The starting design was an antibody Fv set against a helix-turn-helix domain-containing protein from Bacillales.

Target sequence: MEYKMHVKEIDDYTDYPIDVLMGLTGLGKNTIEKLINEGKLTGIDKNGLTTINGKEFLEWSSSVNQTIDVEKTYYSKMKVDE

Starting design: VH: QVQLQESGPGLVAPSQSLSITCTVSGFDLRLVPINWVRQPPGKGLEWLGMIEFHDFTGYNSALKSRLSISKDNSKSQVFLKMNSLHTDDTARYYCAREFRPSFAYWGQGTTLTVSS VL: DIVLTQSPASLSASVGETVTITCRASGNINNRLAWYQQKQGKSPQLLVYSASNLADGVPSRFSGSGSGTQYSLKINSLQPEDFGSYYCQHADGYSATFGGGTKLEIK

A model of the two together, with the target as the first chain:
Amino acid sequence: MEYKMHVKEIDDYTDYPIDVLMGLTGLGKNTIEKLINEGKLTGIDKNGLTTINGKEFLEWSSSVNQTIDVEKTYYSKMKVDE
Amino acid sequence: QVQLQESGPGLVAPSQSLSITCTVSGFDLRLVPINWVRQPPGKGLEWLGMIEFHDFTGYNSALKSRLSISKDNSKSQVFLKMNSLHTDDTARYYCAREFRPSFAYWGQGTTLTVSS
Amino acid sequence: DIVLTQSPASLSASVGETVTITCRASGNINNRLAWYQQKQGKSPQLLVYSASNLADGVPSRFSGSGSGTQYSLKINSLQPEDFGSYYCQHADGYSATFGGGTKLEIK
């Protein structure tokens, strides 16, 4: 199932904890962890949290036209305000 | 729509403590950093501190010993506390939403007067 | 800690003139610099972010430039509504600092 992620609130200067990136993009935790394990995103430890750099995330998301195949269960996370 | 609004006591005596509340709407406070800035009458802007994800904070090094920033995500509120007030702390106090480490959204500010 | 030195502290100019305000950082800030306008009695308003990007709704007569430690805000063809105070600002995601400000007055 294809999902078009929200990237308007991603800042290329910020390192985002996974849970924050989930809230901003609508992506599920398992999806983000899979992307890290596959080497498509880099997890960096900051203050005991795994973070992802916003610039790297935006570059990856652009490479997939903000669209990925995901499991249906994460749609309930799409409440990020504009 | 994004909105921020400050509220505080208005007038406080020297040596007392300040508590100012920033109430936000139109975004999820868990996902966005909030900064505090003050401006003494006729003077420039001074950054005070910020609170971000997982309650991590940063403070102006000159004021750090007197400042505390906290938030309640469920109430959409951010709190600024400052101890040991001087008359020099008289200023307009703003909260602002951070994005692209700049402040695109500001509250209208609340005035604090520190006077005997 | 980064210190921003803004100059001039005040500037008098006529409508239609072009003015430039400068901001010097004590160390390389990698274009993490913003410019704000503040009119008397109002909250600051973002003009420029990331050194050179105009914020939404800001007239094209405003432009930001610079790199490293030297940054400028240029205002072409001043309009009556441009008079007020201007501030540069640096932030690195966990701290911020402002320049001392420039008051732009009508001559």

Every structure and outcome here was computed, and none has been tested at the bench. Numbering runs sequentially along each chain, and binder residues are marked heavy or light.

Heavy L31 rested on the target's helical V20, G23 and L24. In CDR-H2, heavy F53 packed against T14, Y16, P17 and V20, heavy H54 lay on P17 and L49 and hydrogen-bonded to D19, and heavy F56 met N47. CDR-H3 followed a target loop, with heavy R97 salt-bridged to E9, heavy F99 against E9, I10 and D11, and heavy R100 on D11. Heavy P101 and light R32 both packed on the target's Y13.

## Trial 1: heavy L31R

If heavy L31R were engineered into this binder, the target was predicted to find it a looser partner. Leucine in CDR-H1 had covered the target's V20, G23 and L24, while the arginine variant could not be placed with confidence. That nonpolar patch probably offered a charged group little in return for shedding water.

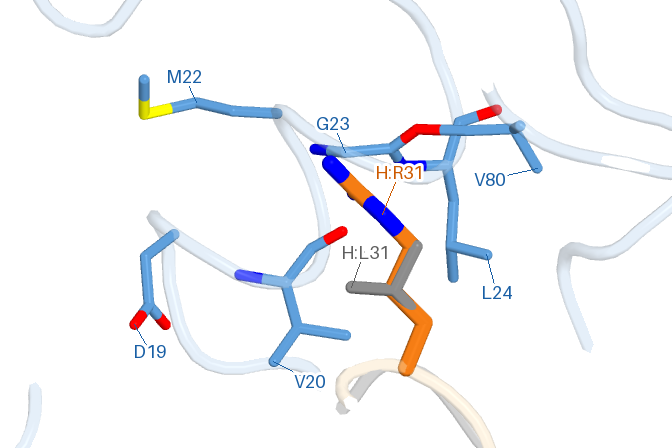
Heavy L31R on the earlier pose near target V20, G23 and L24, with the old side chain gray, the new one orange and target residues blue. These views use one predicted model apiece and draw its polar contacts as dashes; the text goes by what most predictions agree on, which may be fewer bonds.

## Trial 2: heavy F56Y

Once heavy F56Y was adopted, the modelled binder held the target about as before. Phenylalanine had packed on the target's N47, which tyrosine only grazed. The added hydroxyl apparently brought nothing useful, and the starting design remained the current lead.

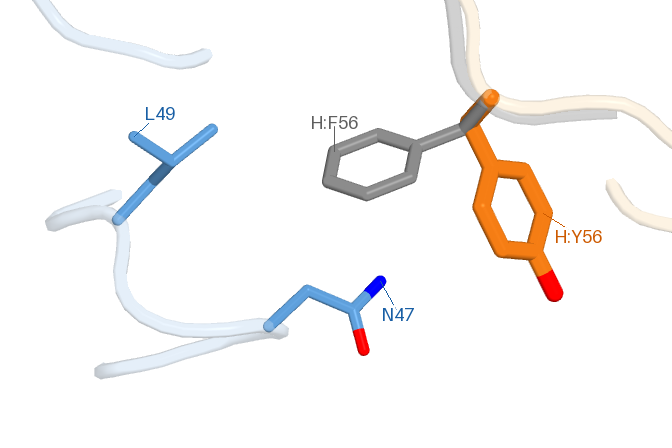
Heavy F56Y beside target N47 and L49.

## Trial 3: heavy F53L

Introducing heavy F53L sharply decreased predicted affinity. The ring had fitted against the target's T14, Y16, P17 and V20, and with leucine no reliable pose emerged. Being hydrophobic was apparently not enough where a broad, flat face could meet tyrosine and proline rings.

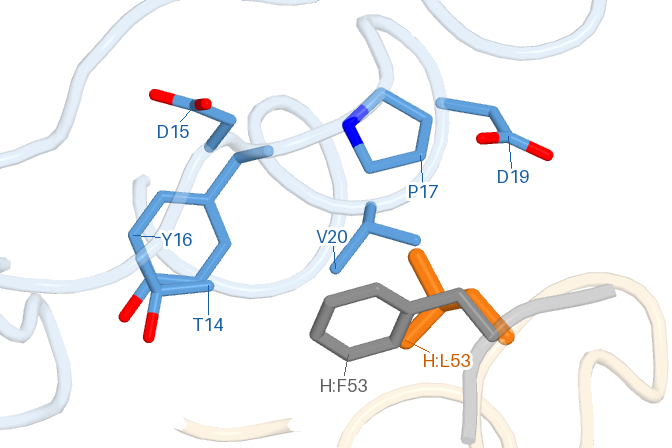
Heavy F53L on the earlier pose, with target T14, Y16, P17 and V20.

## Trial 4: light N31I

With light N31I built in, the target was expected to find the binder an essentially unchanged partner. Asparagine and isoleucine alike only brushed the target's Y13, so polarity seemed to matter little at this edge of CDR-L1. The substitution was not kept.

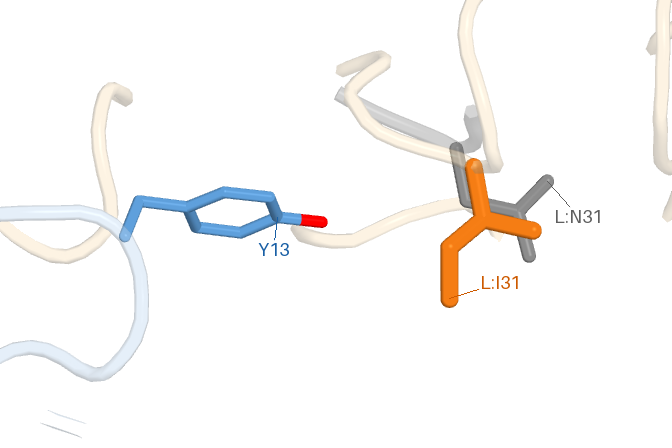
Light N31I near target Y13.

## Trial 5: light R32W

Once light R32W was adopted, the binder was predicted to bind far more loosely. Arginine had packed on the target's Y13, whereas the tryptophan variant had no dependable placement. A flexible, cationic side chain can lie along an aromatic face, and the rigid indole may have been too bulky to do so here.

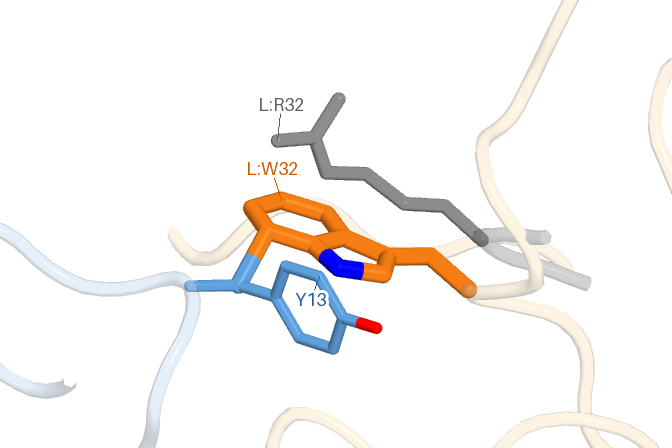
Light R32W beside target Y13.

## Trial 6: heavy R97K

Introducing heavy R97K left computed affinity about the same. Lysine kept the salt bridge that arginine had made to the target's E9, so either positive group could serve in that pairing. The current lead retained arginine.

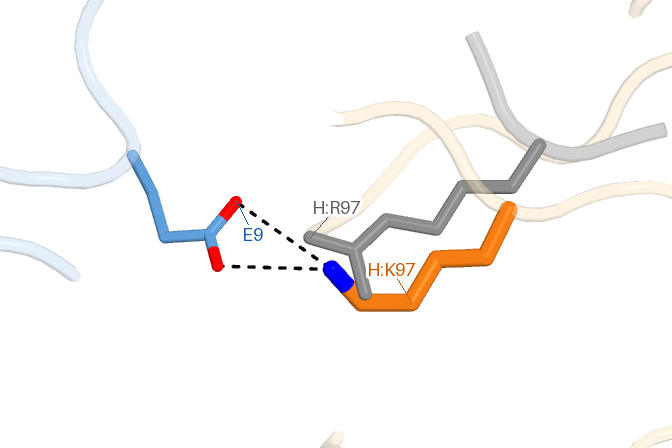
Heavy R97K beside target E9.

## Trial 7: heavy F53P

If heavy F53P were built in, the target was predicted to find a much looser partner. The packing on its T14, Y16, P17 and V20 gave way to an uncertain pose. Proline lacks the reach of phenylalanine and may also have bent the CDR-H2 backbone.

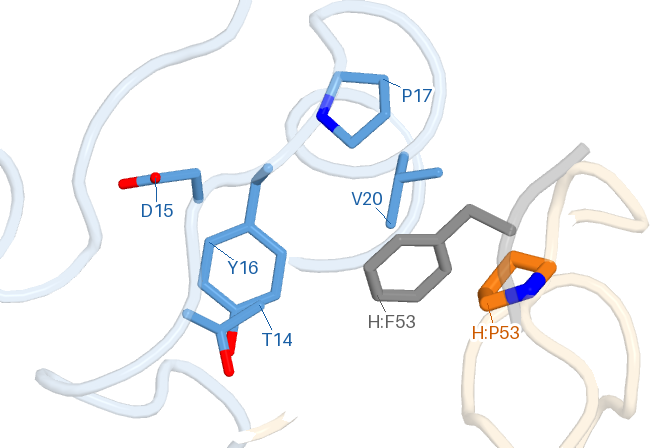
Heavy F53P on the earlier pose, with target T14, Y16, P17 and V20.

## Trial 8: heavy R100Y

With heavy R100Y adopted, the modelled binder bound more loosely. Arginine had packed on the target's D11 and made a backbone hydrogen bond to it, but tyrosine scarcely reached that residue. New packing of light Y94 on the target's K46 did not compensate. Backbone bonds depend on loop position, so the ring may have displaced CDR-H3; a positive charge also plausibly suited this acidic stretch better.

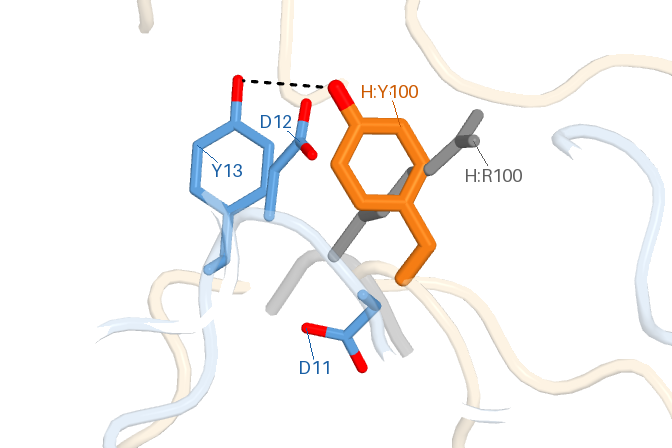
Heavy R100Y near target D11, D12 and Y13.

## Trial 9: heavy F53N

Introducing heavy F53N greatly reduced predicted affinity. With a small polar amide replacing the ring against the target's T14, Y16, P17 and V20, the binder's placement was again doubtful. Leucine, proline and asparagine differ widely, which suggested that the missing aromatic ring was their common problem.

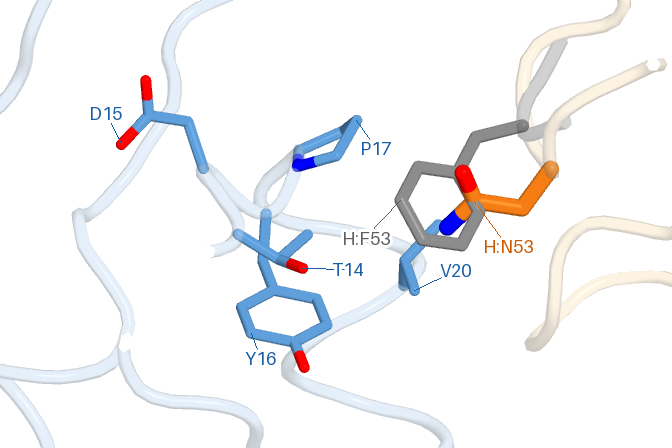
Heavy F53N on the earlier pose, with target T14, Y16, P17 and V20.

## Trial 10: heavy R97Y

If heavy R97Y were engineered in, the target was expected to find the binder a tighter partner. The salt bridge to the target's E9 disappeared, tyrosine made no lasting contact, and the pose shifted. The contacts do not explain the gain, though tyrosine at the base of CDR-H3 may have altered how the loop sat. This variant became the current lead.

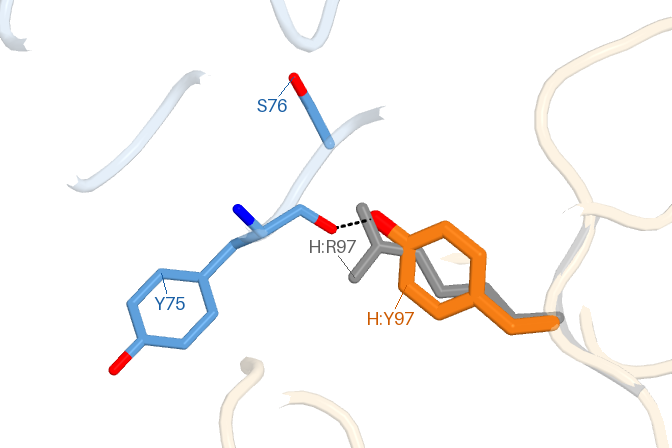
Heavy R97Y near target Y75 and S76, with the old binder laid onto the new pose.

## Trial 11: heavy P33K

Once heavy P33K was added, the binder was predicted to bind more tightly. Proline had made no consistent contact, while lysine packed on the target's T14 and hydrogen-bonded to it. The pose shifted again, bringing heavy F27 onto the target's E9 and heavy F56 onto L49. A long chain with a donor at its tip plausibly bridged a gap, though the repositioning may have helped too. The current lead now carried heavy R97Y and P33K.

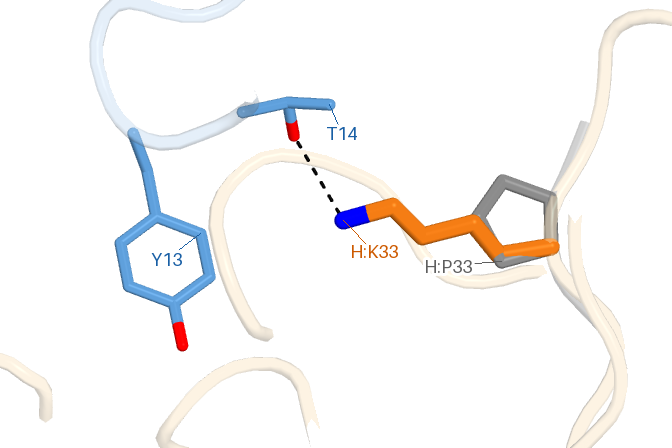
Heavy P33K beside target Y13 and T14.

## Trial 12: heavy F56D

Introducing heavy F56D caused a large drop in computed affinity. Phenylalanine had covered the target's N47 and L49; aspartate held neither, and the binder took a different pose. Since tyrosine had been tolerated earlier, the position seemed to suit a ring, with a short carboxylate a poor match for leucine.

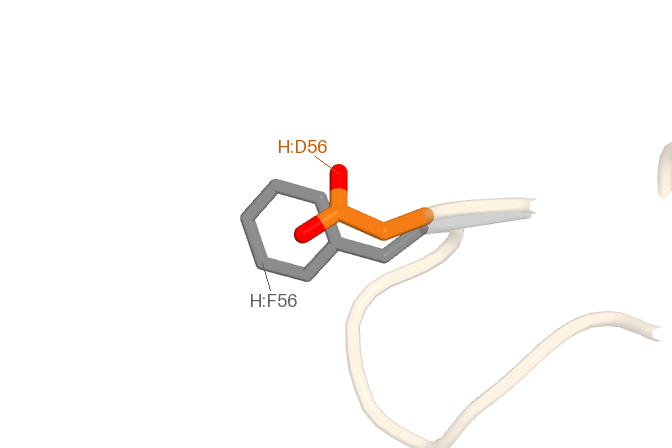
Heavy F56D, with the old binder laid onto the new pose and no target residue close enough to draw.

## Trial 13: heavy K33S

With heavy K33S engineered in, the target was predicted to find a far looser partner. Lysine's packing and hydrogen bond at the target's T14 gave way to an unreliable pose. Serine can donate a hydrogen bond but was probably too short. Proline had allowed a pose without that contact, so serine may also have left CDR-H1 too flexible.

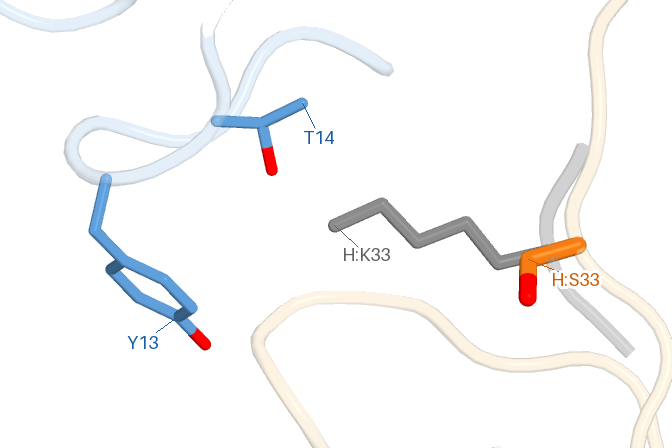
Heavy K33S beside target Y13 and T14.

## Trial 14: heavy A104D

Once heavy A104D was adopted, the modelled binder bound more loosely. Neither residue made steady contact with the target, so the contacts leave this unexplained. The new charge may have disturbed CDR-H3 or been repelled by the acidic target loop.

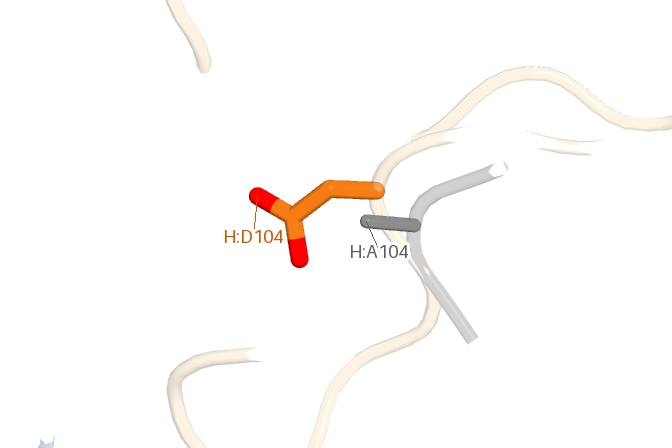
Heavy A104D, with no target residue close enough to draw.

## Trial 15: light D92E

Introducing light D92E increased predicted affinity. Aspartate in CDR-L3 had skimmed the target's Y13 and glutamate made no stable contact, but light S50 in CDR-L2 gained a hydrogen bond to Y13. With the charge unchanged, the benefit was probably indirect, perhaps a small rearrangement around that tyrosine. The substitution joined the current lead.

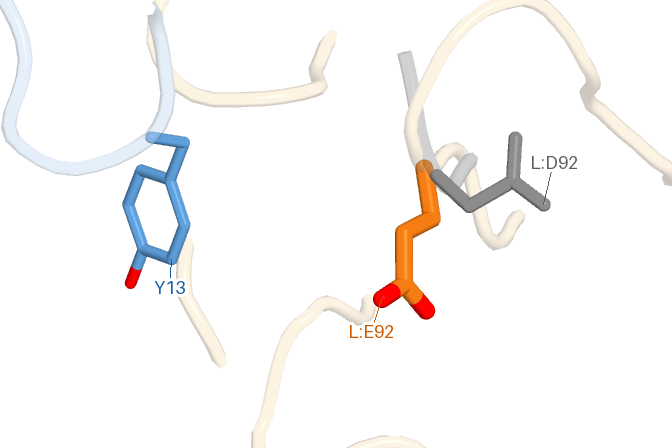
Light D92E near target Y13.

## Trial 16: heavy L31I

If heavy L31I were built in, the target was expected to find a looser partner. Isoleucine kept the packing on the target's V20 and L24 but lost G23. It branches closer to the backbone than leucine and probably fitted less well into the hollow that glycine leaves on a helix. Together with the arginine result, this suggested that both shape and nonpolar character mattered.

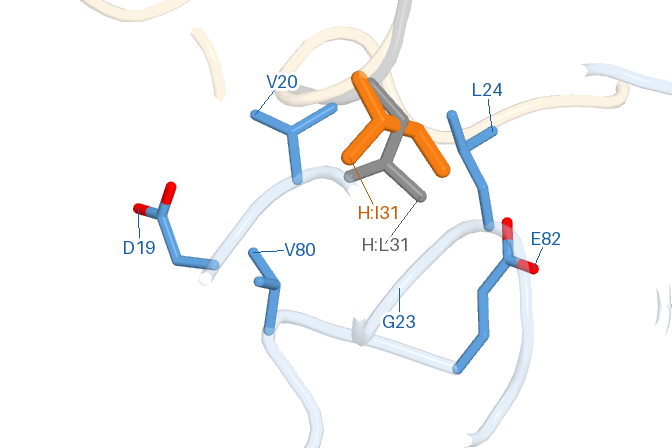
Heavy L31I beside target V20, G23 and L24.

## The final design and what the target favored

The best design overall combined heavy R97Y, heavy P33K and light D92E. It was predicted to bind far better than the start, through a confidently modelled interface.

Final design: VH: QVQLQESGPGLVAPSQSLSITCTVSGFDLRLVKINWVRQPPGKGLEWLGMIEFHDFTGYNSALKSRLSISKDNSKSQVFLKMNSLHTDDTARYYCAYEFRPSFAYWGQGTTLTVSS VL: DIVLTQSPASLSASVGETVTITCRASGNINNRLAWYQQKQGKSPQLLVYSASNLADGVPSRFSGSGSGTQYSLKINSLQPEDFGSYYCQHAEGYSATFGGGTKLEIK

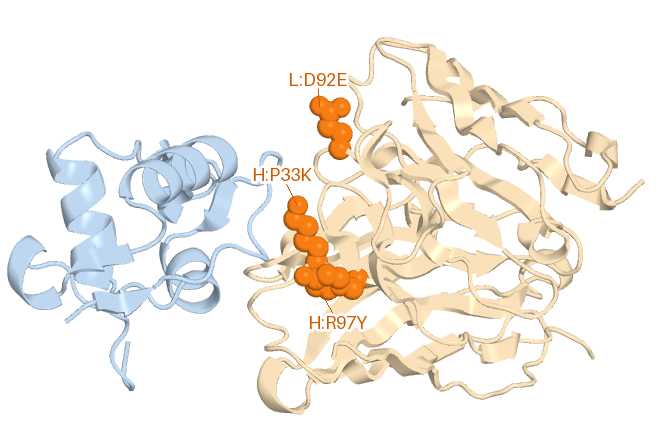
The whole final complex, with the target pale blue, the binder pale orange and side chains that differ from the start as orange spheres.

The predictions favored a nonpolar core: leucine at heavy 31 on the target's V20, G23 and L24, phenylalanine at heavy 53 against T14, Y16, P17 and V20, and an aromatic ring at heavy 56 by N47 and L49. Around it they favored a long donor, lysine, at heavy 33 for T14, arginine at heavy 100 with its backbone bond to D11, and arginine at light 32 on Y13, with light S50 hydrogen-bonding to that tyrosine. Heavy H54, F99 and P101 also carried the interface but were never varied. Tyrosine at heavy 97 and glutamate at light 92 appeared to help indirectly, and the salt bridge to the target's E9 was dispensable.

The predictions argued against losing the ring at heavy 53, putting arginine or isoleucine at heavy 31, shortening heavy 33 to serine, placing aspartate at heavy 56 or 104, and trading the arginines at heavy 100 and light 32 for bulky aromatics.